Design review of a minibinder against an ABC transporter substrate-binding protein

The starting design is a helical minibinder of 94 residues that sits against the loops of an ABC transporter substrate-binding protein from Pseudomonadota, mainly through its second and fourth helices. Every structure and every effect on binding described here is predicted by computation, not measured.

Target sequence: MPVRRFALPALLATCVFTSLSAWAAPYPMQLHNCGYAVSLKQAPASVVTIGQAGTEMLYALGLGDKLVGTSLWFNAVLPQFKAINDKVPRLADNDPSFESVIGKRPALVVSQFEWMVGKDGVVGTREQFHDLGIATYAMPSDCEGKNNLKGADGTRTAAYDVQALYKSITQLAQLFDVQPQGERLVKDLRERQAKAVAKVQAAQQPNLSAALWFSSADLAIDPYMAGKNGVAGYMLQTLGLRNIVDSSEEWPTVGWETIAKANPSVLVIARMDRRRFPADDYQKKLEFLKMDPVTQHMDAVKNNRIVIVDADALQGSIRLVDGMEQISDAVRKLGPAAAR

Starting binder sequence: MIDINAKDLSDEELARLVAAIFPYYSRHSPQFNQYIGDEIDFDDFEDFEDELAEYHPLIAEMSPAQVFRAIREFRRRFGEENFRNIFKLLRELR

The predicted pose of the binder on its target:
Amino acid sequence: MPVRRFALPALLATCVFTSLSAWAAPYPMQLHNCGYAVSLKQAPASVVTIGQAGTEMLYALGLGDKLVGTSLWFNAVLPQFKAINDKVPRLADNDPSFESVIGKRPALVVSQFEWMVGKDGVVGTREQFHDLGIATYAMPSDCEGKNNLKGADGTRTAAYDVQALYKSITQLAQLFDVQPQGERLVKDLRERQAKAVAKVQAAQQPNLSAALWFSSADLAIDPYMAGKNGVAGYMLQTLGLRNIVDSSEEWPTVGWETIAKANPSVLVIARMDRRRFPADDYQKKLEFLKMDPVTQHMDAVKNNRIVIVDADALQGSIRLVDGMEQISDAVRKLGPAAAR
Amino acid sequence: MIDINAKDLSDEELARLVAAIFPYYSRHSPQFNQYIGDEIDFDDFEDFEDELAEYHPLIAEMSPAQVFRAIREFRRRFGEENFRNIFKLLRELR
């Protein structure tokens, strides 16, 4: 009875070789992104970014050497990325021109904001870039659960889902053929989120509450606070902190007398390095809270339970998790024994 | 559903529209304020407040793309100094 063992090893070797080939050569590829098919024939050798969130995500994937230009930044770069970021040309303070982007001859454009490259494309449409052999990618956090038909920054139509952030990491890692880096980054972010949640739970106080102050045009008028929809609302909810603001809007206005009456356990304040109003300086916000007759008596103000988070942590960015860690650390200071 | 093409606006129409956008969104989009940054000098705004309020119904129907394309077209036509001093430019365009 001859020969079945010989055919079996050759078949196994063929299957192994086929699996290695598929792993080693994932191109050409296509993925779905904000209603558009993104197609690549090879890993992008170069990228231009529009917006800080996508830029820092590429740095976290180890792709900093691929950047040939960046624009539209809100906070200082994360310290661990300063050395690589200092090498990347700044194309504009705001949205870059189409000409400045194509002049860098990128293989890919990554935009934090869908409407920069969307159907009406502020910088350029996806079709305009594609006709020049340039692929485009818009961050899912800006198109999933969000409507860009009206307003200067569109409208969130649902509670923020952090899977949009992880989708960005996974898809960018696929586009650049660095899937192991993407998997490690997602795993790290999930573990850090879980630890932040556990820190809040360790306080063992079922009625811990928070308010998050994003912006004020003037300290004499009602502040813009975090509602339920958006990254800020997601952060508070996921940490198990009751948001004292009862609105589904992303950024409702709420009077200080209402906030003070609710007396949140923790106040979170956005740090706006990029700001239009002097009142958005977080140092002026801190001074106001201490000096105002209504706010000075809040428990969070008297006990210095105030957390400053970068405004970019309140976007669909990797800094979202840093913000959760900062808030959870502030709650940990309350501790089970100290919270009485 | 307003179809605005900023390239088709006269210099005065574009300047008035863009000048109206900033005070409107200071009250309706706090993220817009972060995006624009400290780029606009509001000196002289009070002289135009009533006439620019006529644009509020139009601006409320504009998409993010239409808003930022209007701002981009303004910067292309008038430059950054006039962008920063848009209310002084409106006075000159009268």
């Amino acid at each position: 009875m001859p020969v079945r063992r010989f055919a079996l090893p050759a078949l196994l070797a063929t299957c192994v070789f086929t699996s290695l080939s598929a792993w080693a050569a994932p191109y050409p590829m296509q993925l779905h992104n904000c209603g558009y098919a993104v197609s690549l024939k090879q890993a992008p050798a170069s990228v231009v970014t529009i917006g800080q969130a996508g830029t820092e995500m590429l740095y976290a994937l180890g792709l900093g050497d691929k950047l040939v230009g960046t624009s539209l930044w809100f906070n200082a770069v994360l310290p661990q990325f300063k050395a690589i970021n200092d090498k990347v040309p700044r194309l504009a303070d705001n949205d870059p021109s189409f000409e400045s982007v194509i002049g860098k001859r990128p293989a890919l454009v990554v935009s934090q904001f869908e409407w920069m490259v969307g159907k009406d494309g502020v910088v350029g449409t996806r079709e305009q870039f594609h006709d020049l052999g340039i692929a485009t990618y818009a961050m899912p956090s800006d198109c999933e659960g969000k409507n860009n038909l009206k307003g200067a920054d569109g409208t969130r139509t649902a509670a923020y889902d952090v899977q949009a952030l992880y989708k960005s990491i996974t898809q960018l890692a696929q586009l650049f053929d660095v899937q192991p880096q993407g998997e490690r980054l997602v795993k790290d972010l999930r573990e850090r989120q879980a630890k932040a949640v556990a820190k809040v739970q360790a306080a063992q106080q079922p009625n811990l509450s928070a308010a998050l102050w994003f912006s004020s045009a003037d300290l004499a008028i009602d502040p813009y606070m975090a509602g339920k929809n958006g990254v800020a609302g997601y952060m508070l909810q996921t940490l198990g902190l009751r948001n004292i603001v009862d609105s589904s809007e992303e950024w409702p206005t709420v009077g200080w007398e209402t906030i003070a009456k609710a007396n949140p356990s923790v106040l979170v304040i956005a740090r706006m390095d990029r700001r239009r109003f002097p009142a958005d300086d977080y140092q002026k916000k801190l001074e106001f809270l201490k000096m105002d007759p209504v706010t000075q008596h809040m428990d969070a103000v008297k006990n210095n339970r105030i957390v400053i988070v970068d405004a970019d942590a309140l976007q669909g960015s990797i800094r979202l998790v840093d913000g959760m860690e900062q808030i959870s650390d502030a709650v940990r200071k309350l501790g089970p024994a100290a919270a009485r | 559903m307003i179809d605005i093409n900023a390239k088709d606006l006269s210099d005065e129409e574009l300047a008035r529209l863009v000048a109206a956008i900033f005070p409107y969104y200071s009250r309706h989009s706090p993220q817009f304020n972060q995006y624009i940054g400290d780029e606009i000098d509001f000196d002289d705004f009070e002289d135009f407040e009533d006439e620019l309020a006529e644009y509020h119904p139009l601006i409320a129907e504009m998409s993010p793309a239409q808003v930022f394309r209007a701002i981009r077209e303004f910067r292309r036509r008038f430059g950054e100094e006039n962008f920063r001093n848009i209310f002084k430019l409106l006075r000159e365009l009268r």

The binder's second helix, from Pro30 to Tyr35, meets the target's Phe74, Phe214, Tyr224 and Trp251 and an arginine-rich loop, Arg274 to Phe277. The fourth helix lies against the target's Trp115, Val122 and the loop from Asn148 to Asp153. Each variant carries two binder substitutions and is compared with the running best, initially the starting design.

The first variant, phenylalanine 32 to methionine with asparagine 33 to methionine, is computed to be unfavorable. Met32 still rests on the target's Ala152 and adds a backbone hydrogen bond to its Asp153. Met33 packs against the target's Arg276 and Phe277 but lacks the asparagine's hydrogen bond to Arg276, a plausible cost beside a charged side chain.

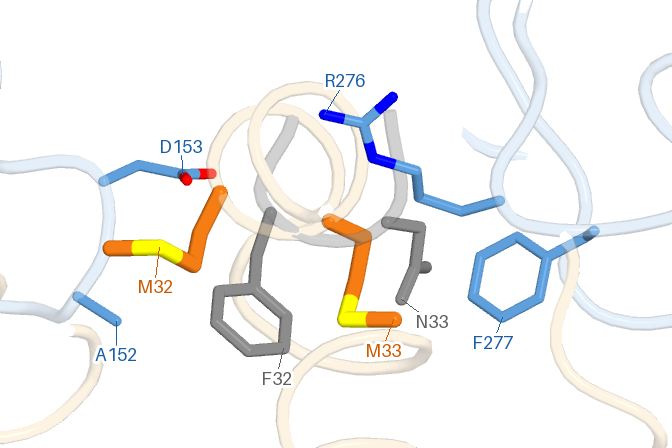
Positions 32 and 33 changed to methionine near the target's Ala152, Asp153, Arg276 and Phe277, with old side chains gray, new ones orange and target residues blue. In every panel, a dashed line is a polar contact in that particular model; the text goes by what most predictions agree on, which may be fewer bonds.

Methionine 62 to glutamate with proline 64 to valine is computed to be strongly unfavorable, and the binder has no reliable placement. Previously, the Met62 backbone bonded to the target's Gly151, while Pro64 nestled between the target's Trp115 and its Asn148 to Asp153 loop. Proline's rigid ring suits the start of a helix and may hold this fit together, though either change could be responsible.

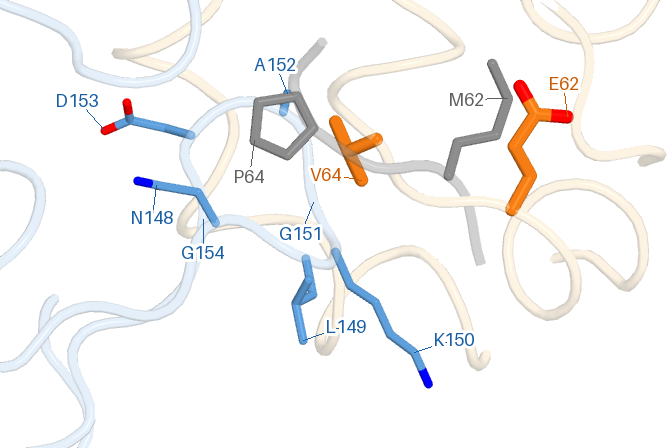
Methionine 62 to glutamate and proline 64 to valine, laid onto the earlier pose beside the target's Asn148 to Gly154.

Pairing phenylalanine 22 to methionine with arginine 72 to alanine is also computed to be strongly unfavorable. Met22 keeps a backbone hydrogen bond to the target's Arg276 and now packs against it. Ala72 gives up a salt bridge to the target's Asp95 and hydrogen bonds to the backbone of its Pro96 and Val122. These losses are conspicuous, but the pair cannot establish that they cause the decline.

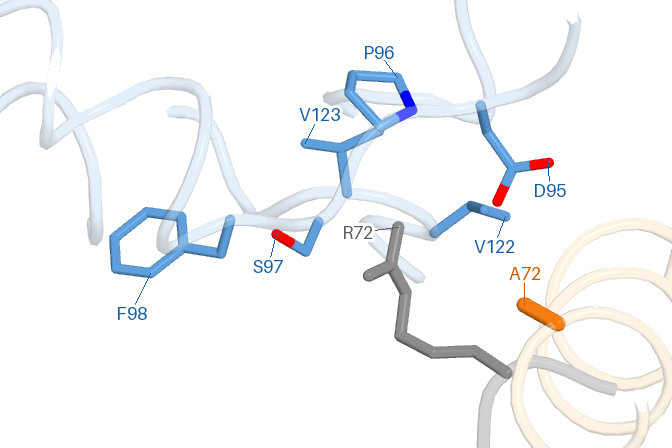
Arginine 72 to alanine near the target's Asp95, Pro96 and Val122.

Proline 30 to leucine with asparagine 33 to glutamine is computed to be roughly neutral, although the binder shifts. Leu30 stays on the target's Phe214 but trades its Tyr224 and Trp251 for Ala311, Leu314 and Gln315. Gln33 reaches the target's Phe214 and Met272, and now bonds to Arg276 backbone to backbone. New contacts seem to offset the old, and the running best stands.

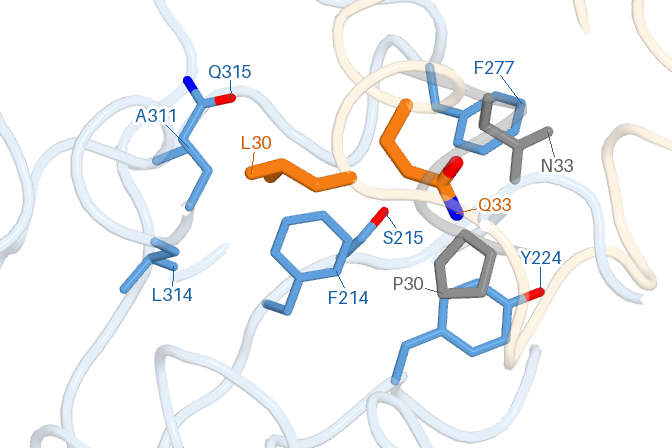
Proline 30 to leucine and asparagine 33 to glutamine among the target's Phe214, Tyr224, Phe277 and Leu314.

The combination of glycine 37 to tryptophan and methionine 62 to leucine is computed to be unfavorable. Trp37 packs on the target's Arg276, which glycine only grazed, and Leu62 preserves the backbone bond to the target's Gly151. However, the binder's Gln31 and Gln34 leave the target's Phe214 and Phe74, respectively. A bulky residue may sit poorly in a loop that had glycine's flexibility.

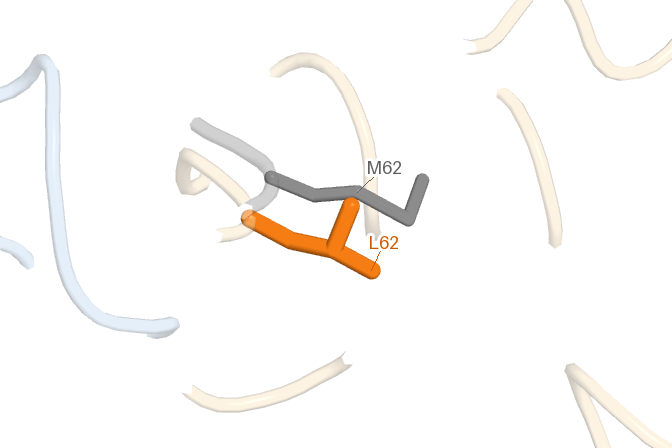
Methionine 62 to leucine, with no target residue near enough to be drawn.

For alanine 60 to tryptophan with arginine 69 to lysine, the computed effect is unfavorable. Trp60, like alanine, only brushes the target's Lys150. Lys69 retains the hydrogen bond to the backbone of the target's Asp120 but loses the one to Gly121 and the packing on Val122. Arginine's broad tip may span backbone carbonyls better than lysine's amine.

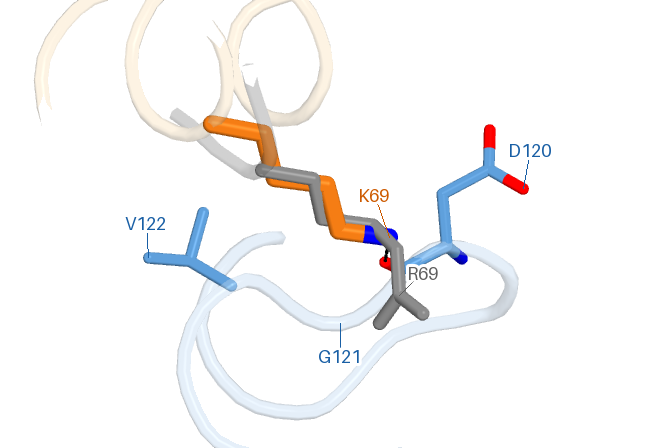
Arginine 69 to lysine beside the target's Asp120, Gly121 and Val122.

Aspartate 38 to asparagine with phenylalanine 68 to leucine is likewise computed to be unfavorable. Asn38 loses the backbone bond to the target's Arg275 and removes a negative charge near its arginines. Leu68 still touches the target's Trp115 and Val122 but no longer its Ala152. Weaker charge attraction and a smaller hydrophobic side chain could each contribute.

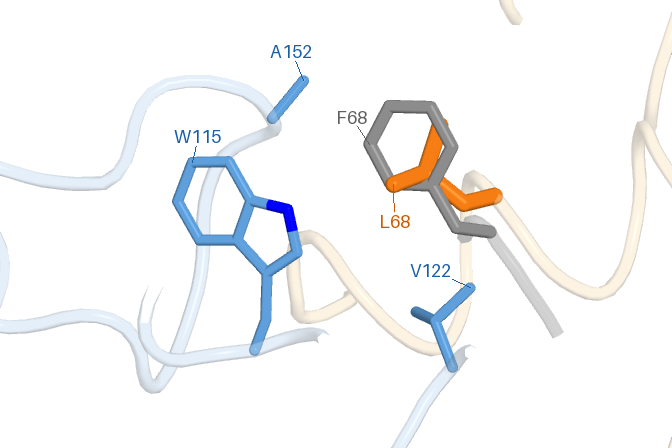
Phenylalanine 68 to leucine near the target's Trp115, Val122 and Ala152.

When tyrosine 35 to leucine accompanies phenylalanine 68 to leucine, the variant is computed to be unfavorable. Leu35 finds hydrophobic partners in the target's Leu72, Phe113, Trp115 and Met116, but cannot make the tyrosine's hydrogen bonds to Asp95. Leu68 is left with only the target's Val122. Both variants containing Leu68 fall behind, suggesting a role for the ring without isolating it.

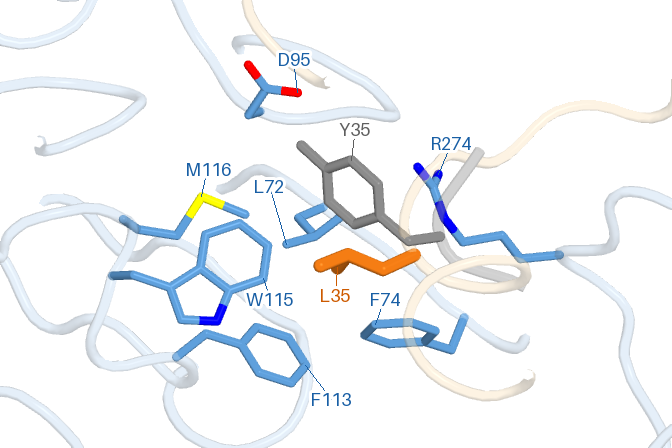
Tyrosine 35 to leucine among the target's Leu72, Asp95, Phe113, Trp115 and Met116.

Phenylalanine 22 to leucine with glutamine 34 to tyrosine is computed to be favorable. Gln34 packed only on the target's Phe74, whereas Tyr34 also reaches its Phe214, Met272 and Ala311 and hydrogen bonds to Asp312, giving up a backbone bond to Arg274. A ring with a polar tip appears well matched to this mostly hydrophobic pocket. Leu22 adds packing on the target's Arg276 and may share the credit. Both substitutions enter the running best.

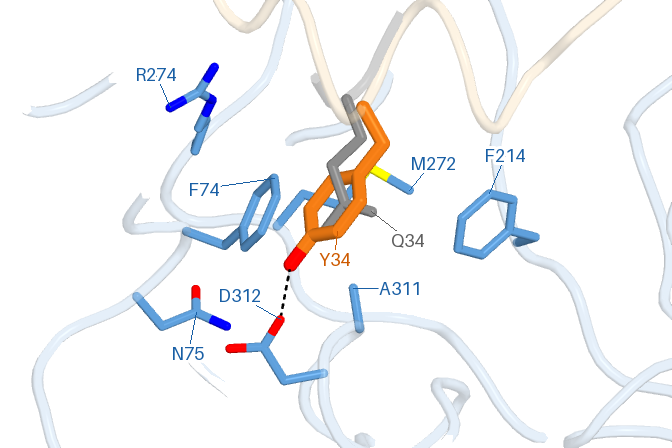
Glutamine 34 to tyrosine among the target's Phe74, Phe214, Met272, Ala311 and Asp312.

Little change is computed for tyrosine 24 to histidine with phenylalanine 68 to tyrosine. Neither residue at position 24 has a lasting contact with the target. Tyr68 keeps the ring against the target's Trp115 and Val122 and adds packing and a hydrogen bond at Ala152. Meanwhile the binder's Tyr35 loses the target's Asp153, its partner in the running best, which may cancel the gain. Neither substitution is kept.

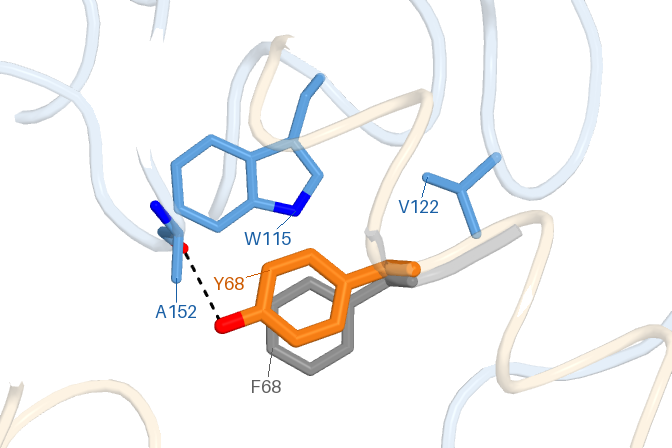
Phenylalanine 68 to tyrosine beside the target's Trp115, Val122 and Ala152.

Tyrosine 34 to phenylalanine with isoleucine 40 to arginine is computed to be about neutral and is not carried forward. Phe34 fills the same pocket and touches the target's Gln315, without the hydrogen bond to its Asp312. Arg40 gains a backbone bond to the target's Arg276 but brings like charges together. The ring at position 34 may matter more than the hydroxyl, unless the new contacts mask its loss.

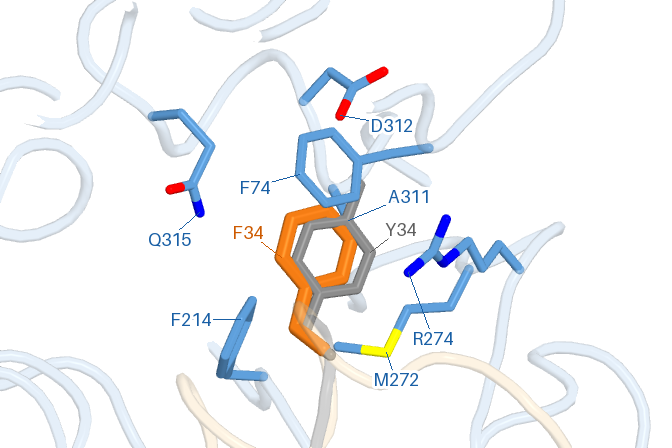
Tyrosine 34 to phenylalanine near the target's Phe74, Phe214, Met272, Asp312 and Gln315.

Together, glutamate 39 to leucine and alanine 65 to arginine are computed to be strongly unfavorable. Leu39 loses contact with the target's Pro278, and Arg65 packs on its Asp120 as alanine did, with no salt bridge. The binder's Tyr35 also leaves the target's Asp153. Added positive charge and a lost acid may suit the arginine-rich target poorly, but the contacts do not explain so large a drop.

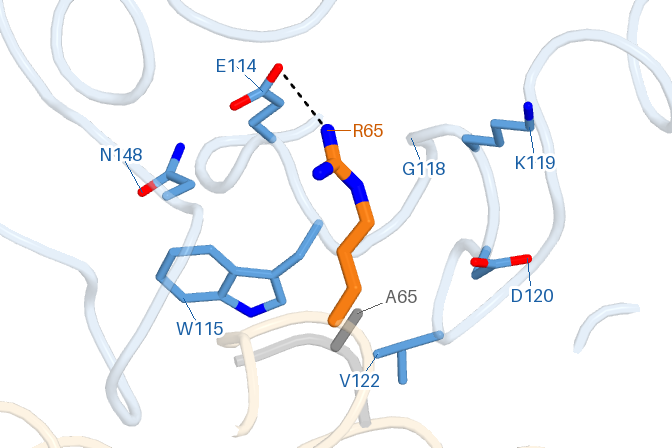
Alanine 65 to arginine near the target's Trp115, Lys119, Asp120 and Asn148.

Alanine 60 to glutamate with arginine 72 to alanine is computed to be favorable, and becomes the running best. Glu60 only grazes the target's Lys150, Ala72 surrenders the salt bridge to its Asp95 and the contacts with Val122, and the binder's Tyr34 gains the target's Gln315. The contacts offer little explanation, though a more negative binder might help. Ala72 fared badly alongside Met22 on the starting design, so its effect cannot be separated from its context, but the salt bridge is evidently dispensable here.

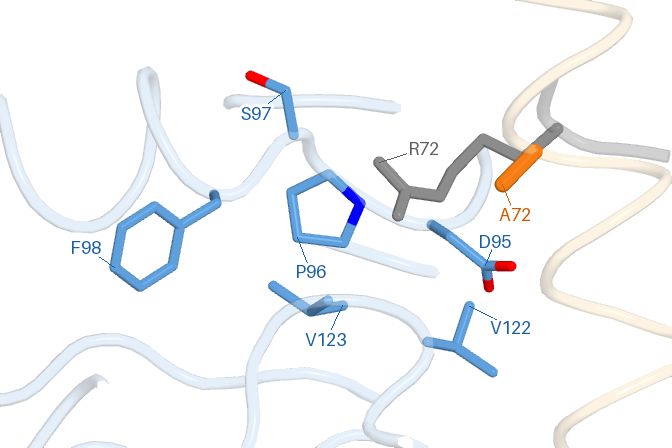
Arginine 72 to alanine, with the target's Asp95 to Phe98, Val122 and Val123.

Serine 26 to tryptophan with aspartate 38 to asparagine is computed to be unfavorable. Trp26 exchanges a hydrogen bond to the target's Arg276 for packing on its Ala217 and Phe277. Position 38 stays at the fringe of the interface but loses its charge. Both changes plausibly weaken polar attraction to the arginine loop, and the binder's Tyr34 also loses a hydrogen bond to the target's Asn75.

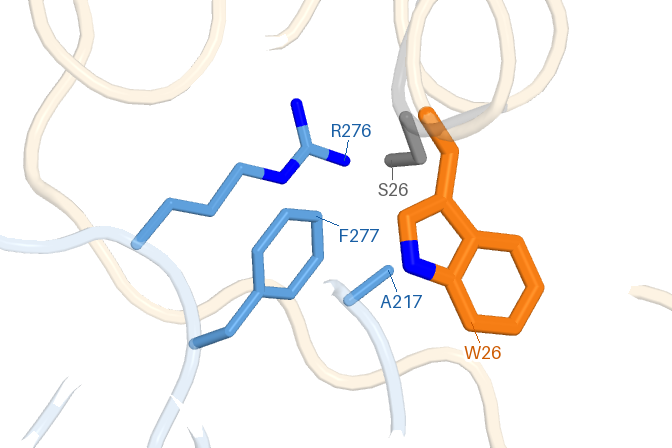
Serine 26 to tryptophan near the target's Ala217, Arg276 and Phe277.

A strongly unfavorable effect is computed for serine 29 to alanine with phenylalanine 32 to tyrosine. Position 29 remains barely in contact, while Tyr32 stays on the target's Ala152 and adds a backbone hydrogen bond to its Asp153. These small differences do not account for the result. Serine may support the turn into the second helix, or position 32 may prefer phenylalanine, since the methionine variant also fell behind.

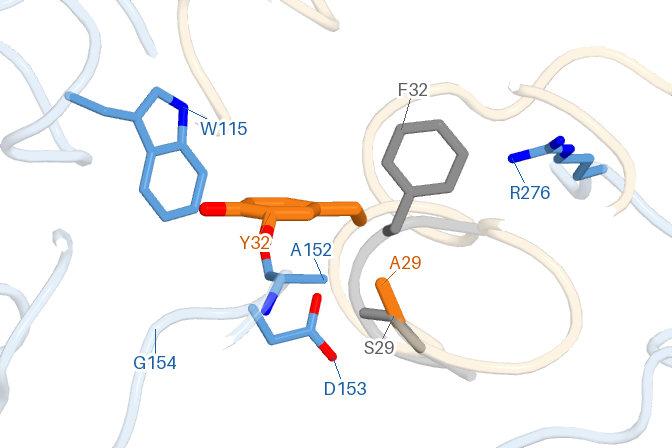
Serine 29 to alanine and phenylalanine 32 to tyrosine near the target's Trp115, Ala152 and Asp153.

Glutamine 31 to arginine with tyrosine 35 to leucine is computed to be unfavorable. Arg31 forms a salt bridge with the target's Asp153 but drops the hydrogen bond to its Trp251. Leu35 keeps the target's Phe74 and Phe113 while losing Trp115 and Asp153. In both Leu35 variants a hydrogen bond to a target aspartate disappears, which suggests that hydrophobic packing alone is insufficient here.

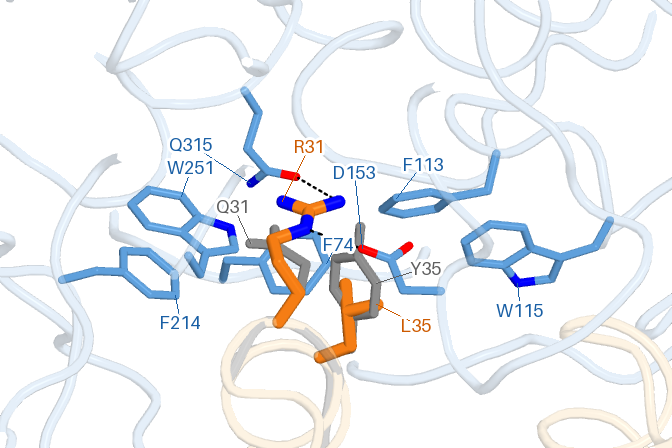
Glutamine 31 to arginine and tyrosine 35 to leucine among the target's Phe74, Phe113, Trp115, Asp153 and Trp251.

Tyrosine 34 to asparagine with glycine 37 to arginine is computed to be strongly unfavorable. Asn34 keeps only the target's Phe74 from the pocket and regains the backbone bond to its Arg274. Arg37 trades a backbone bond with the target's Arg275 for contacts with its Trp73, Asp93 and Arg274, placing positive charge close to Arg90 and Arg274. An emptied pocket and charge repulsion are both likely costs.

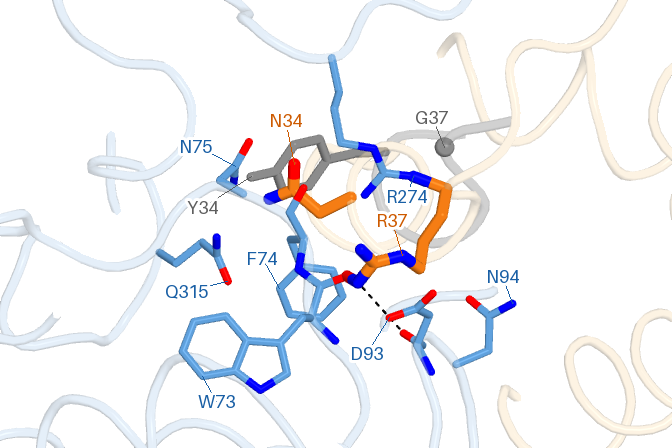
Tyrosine 34 to asparagine and glycine 37 to arginine near the target's Trp73, Phe74, Asp93 and Arg274.

The best design overall carries Leu22, Tyr34, Glu60 and Ala72. It is computed to be far more favorable than the start, and its interface is predicted with confidence.

Final binder sequence: MIDINAKDLSDEELARLVAAILPYYSRHSPQFNYYIGDEIDFDDFEDFEDELAEYHPLIEEMSPAQVFRAIAEFRRRFGEENFRNIFKLLRELR

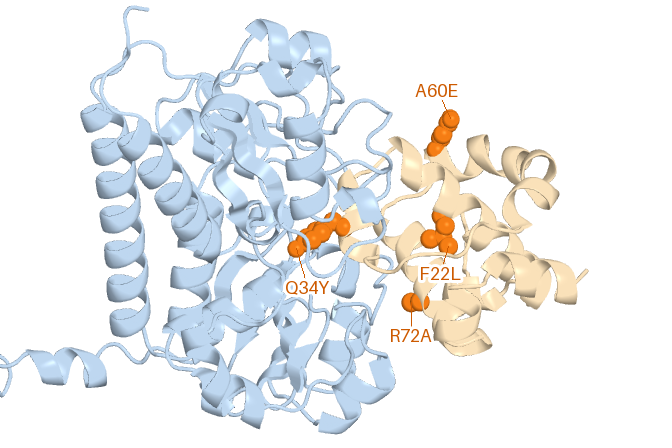
The final complex, with the target pale blue, the binder pale orange and side chains that differ from the start as orange spheres.

Because substitutions came in pairs, the lesson at any one position is an inference. The predictions favor an aromatic ring at binder position 34, filling the pocket of the target's Phe74, Phe214, Met272 and Ala311, and tyrosine at position 35, combining packing with a hydrogen bond to a target aspartate. They also favor keeping the binder's Phe32 and Pro64 against the target's Asn148 to Asp153 loop, an aromatic residue at position 68 against its Trp115 and Val122, and arginine at position 69 by the backbone of its Asp120.

Along the target's arginine loop, the predictions favor polar side chains at binder positions 26 and 33, glycine at 37, and acids at 38 and 39. They argue against shrinking the interface aromatics, putting bulk or positive charge at position 37, and giving up hydrogen bonds merely to add hydrophobic surface.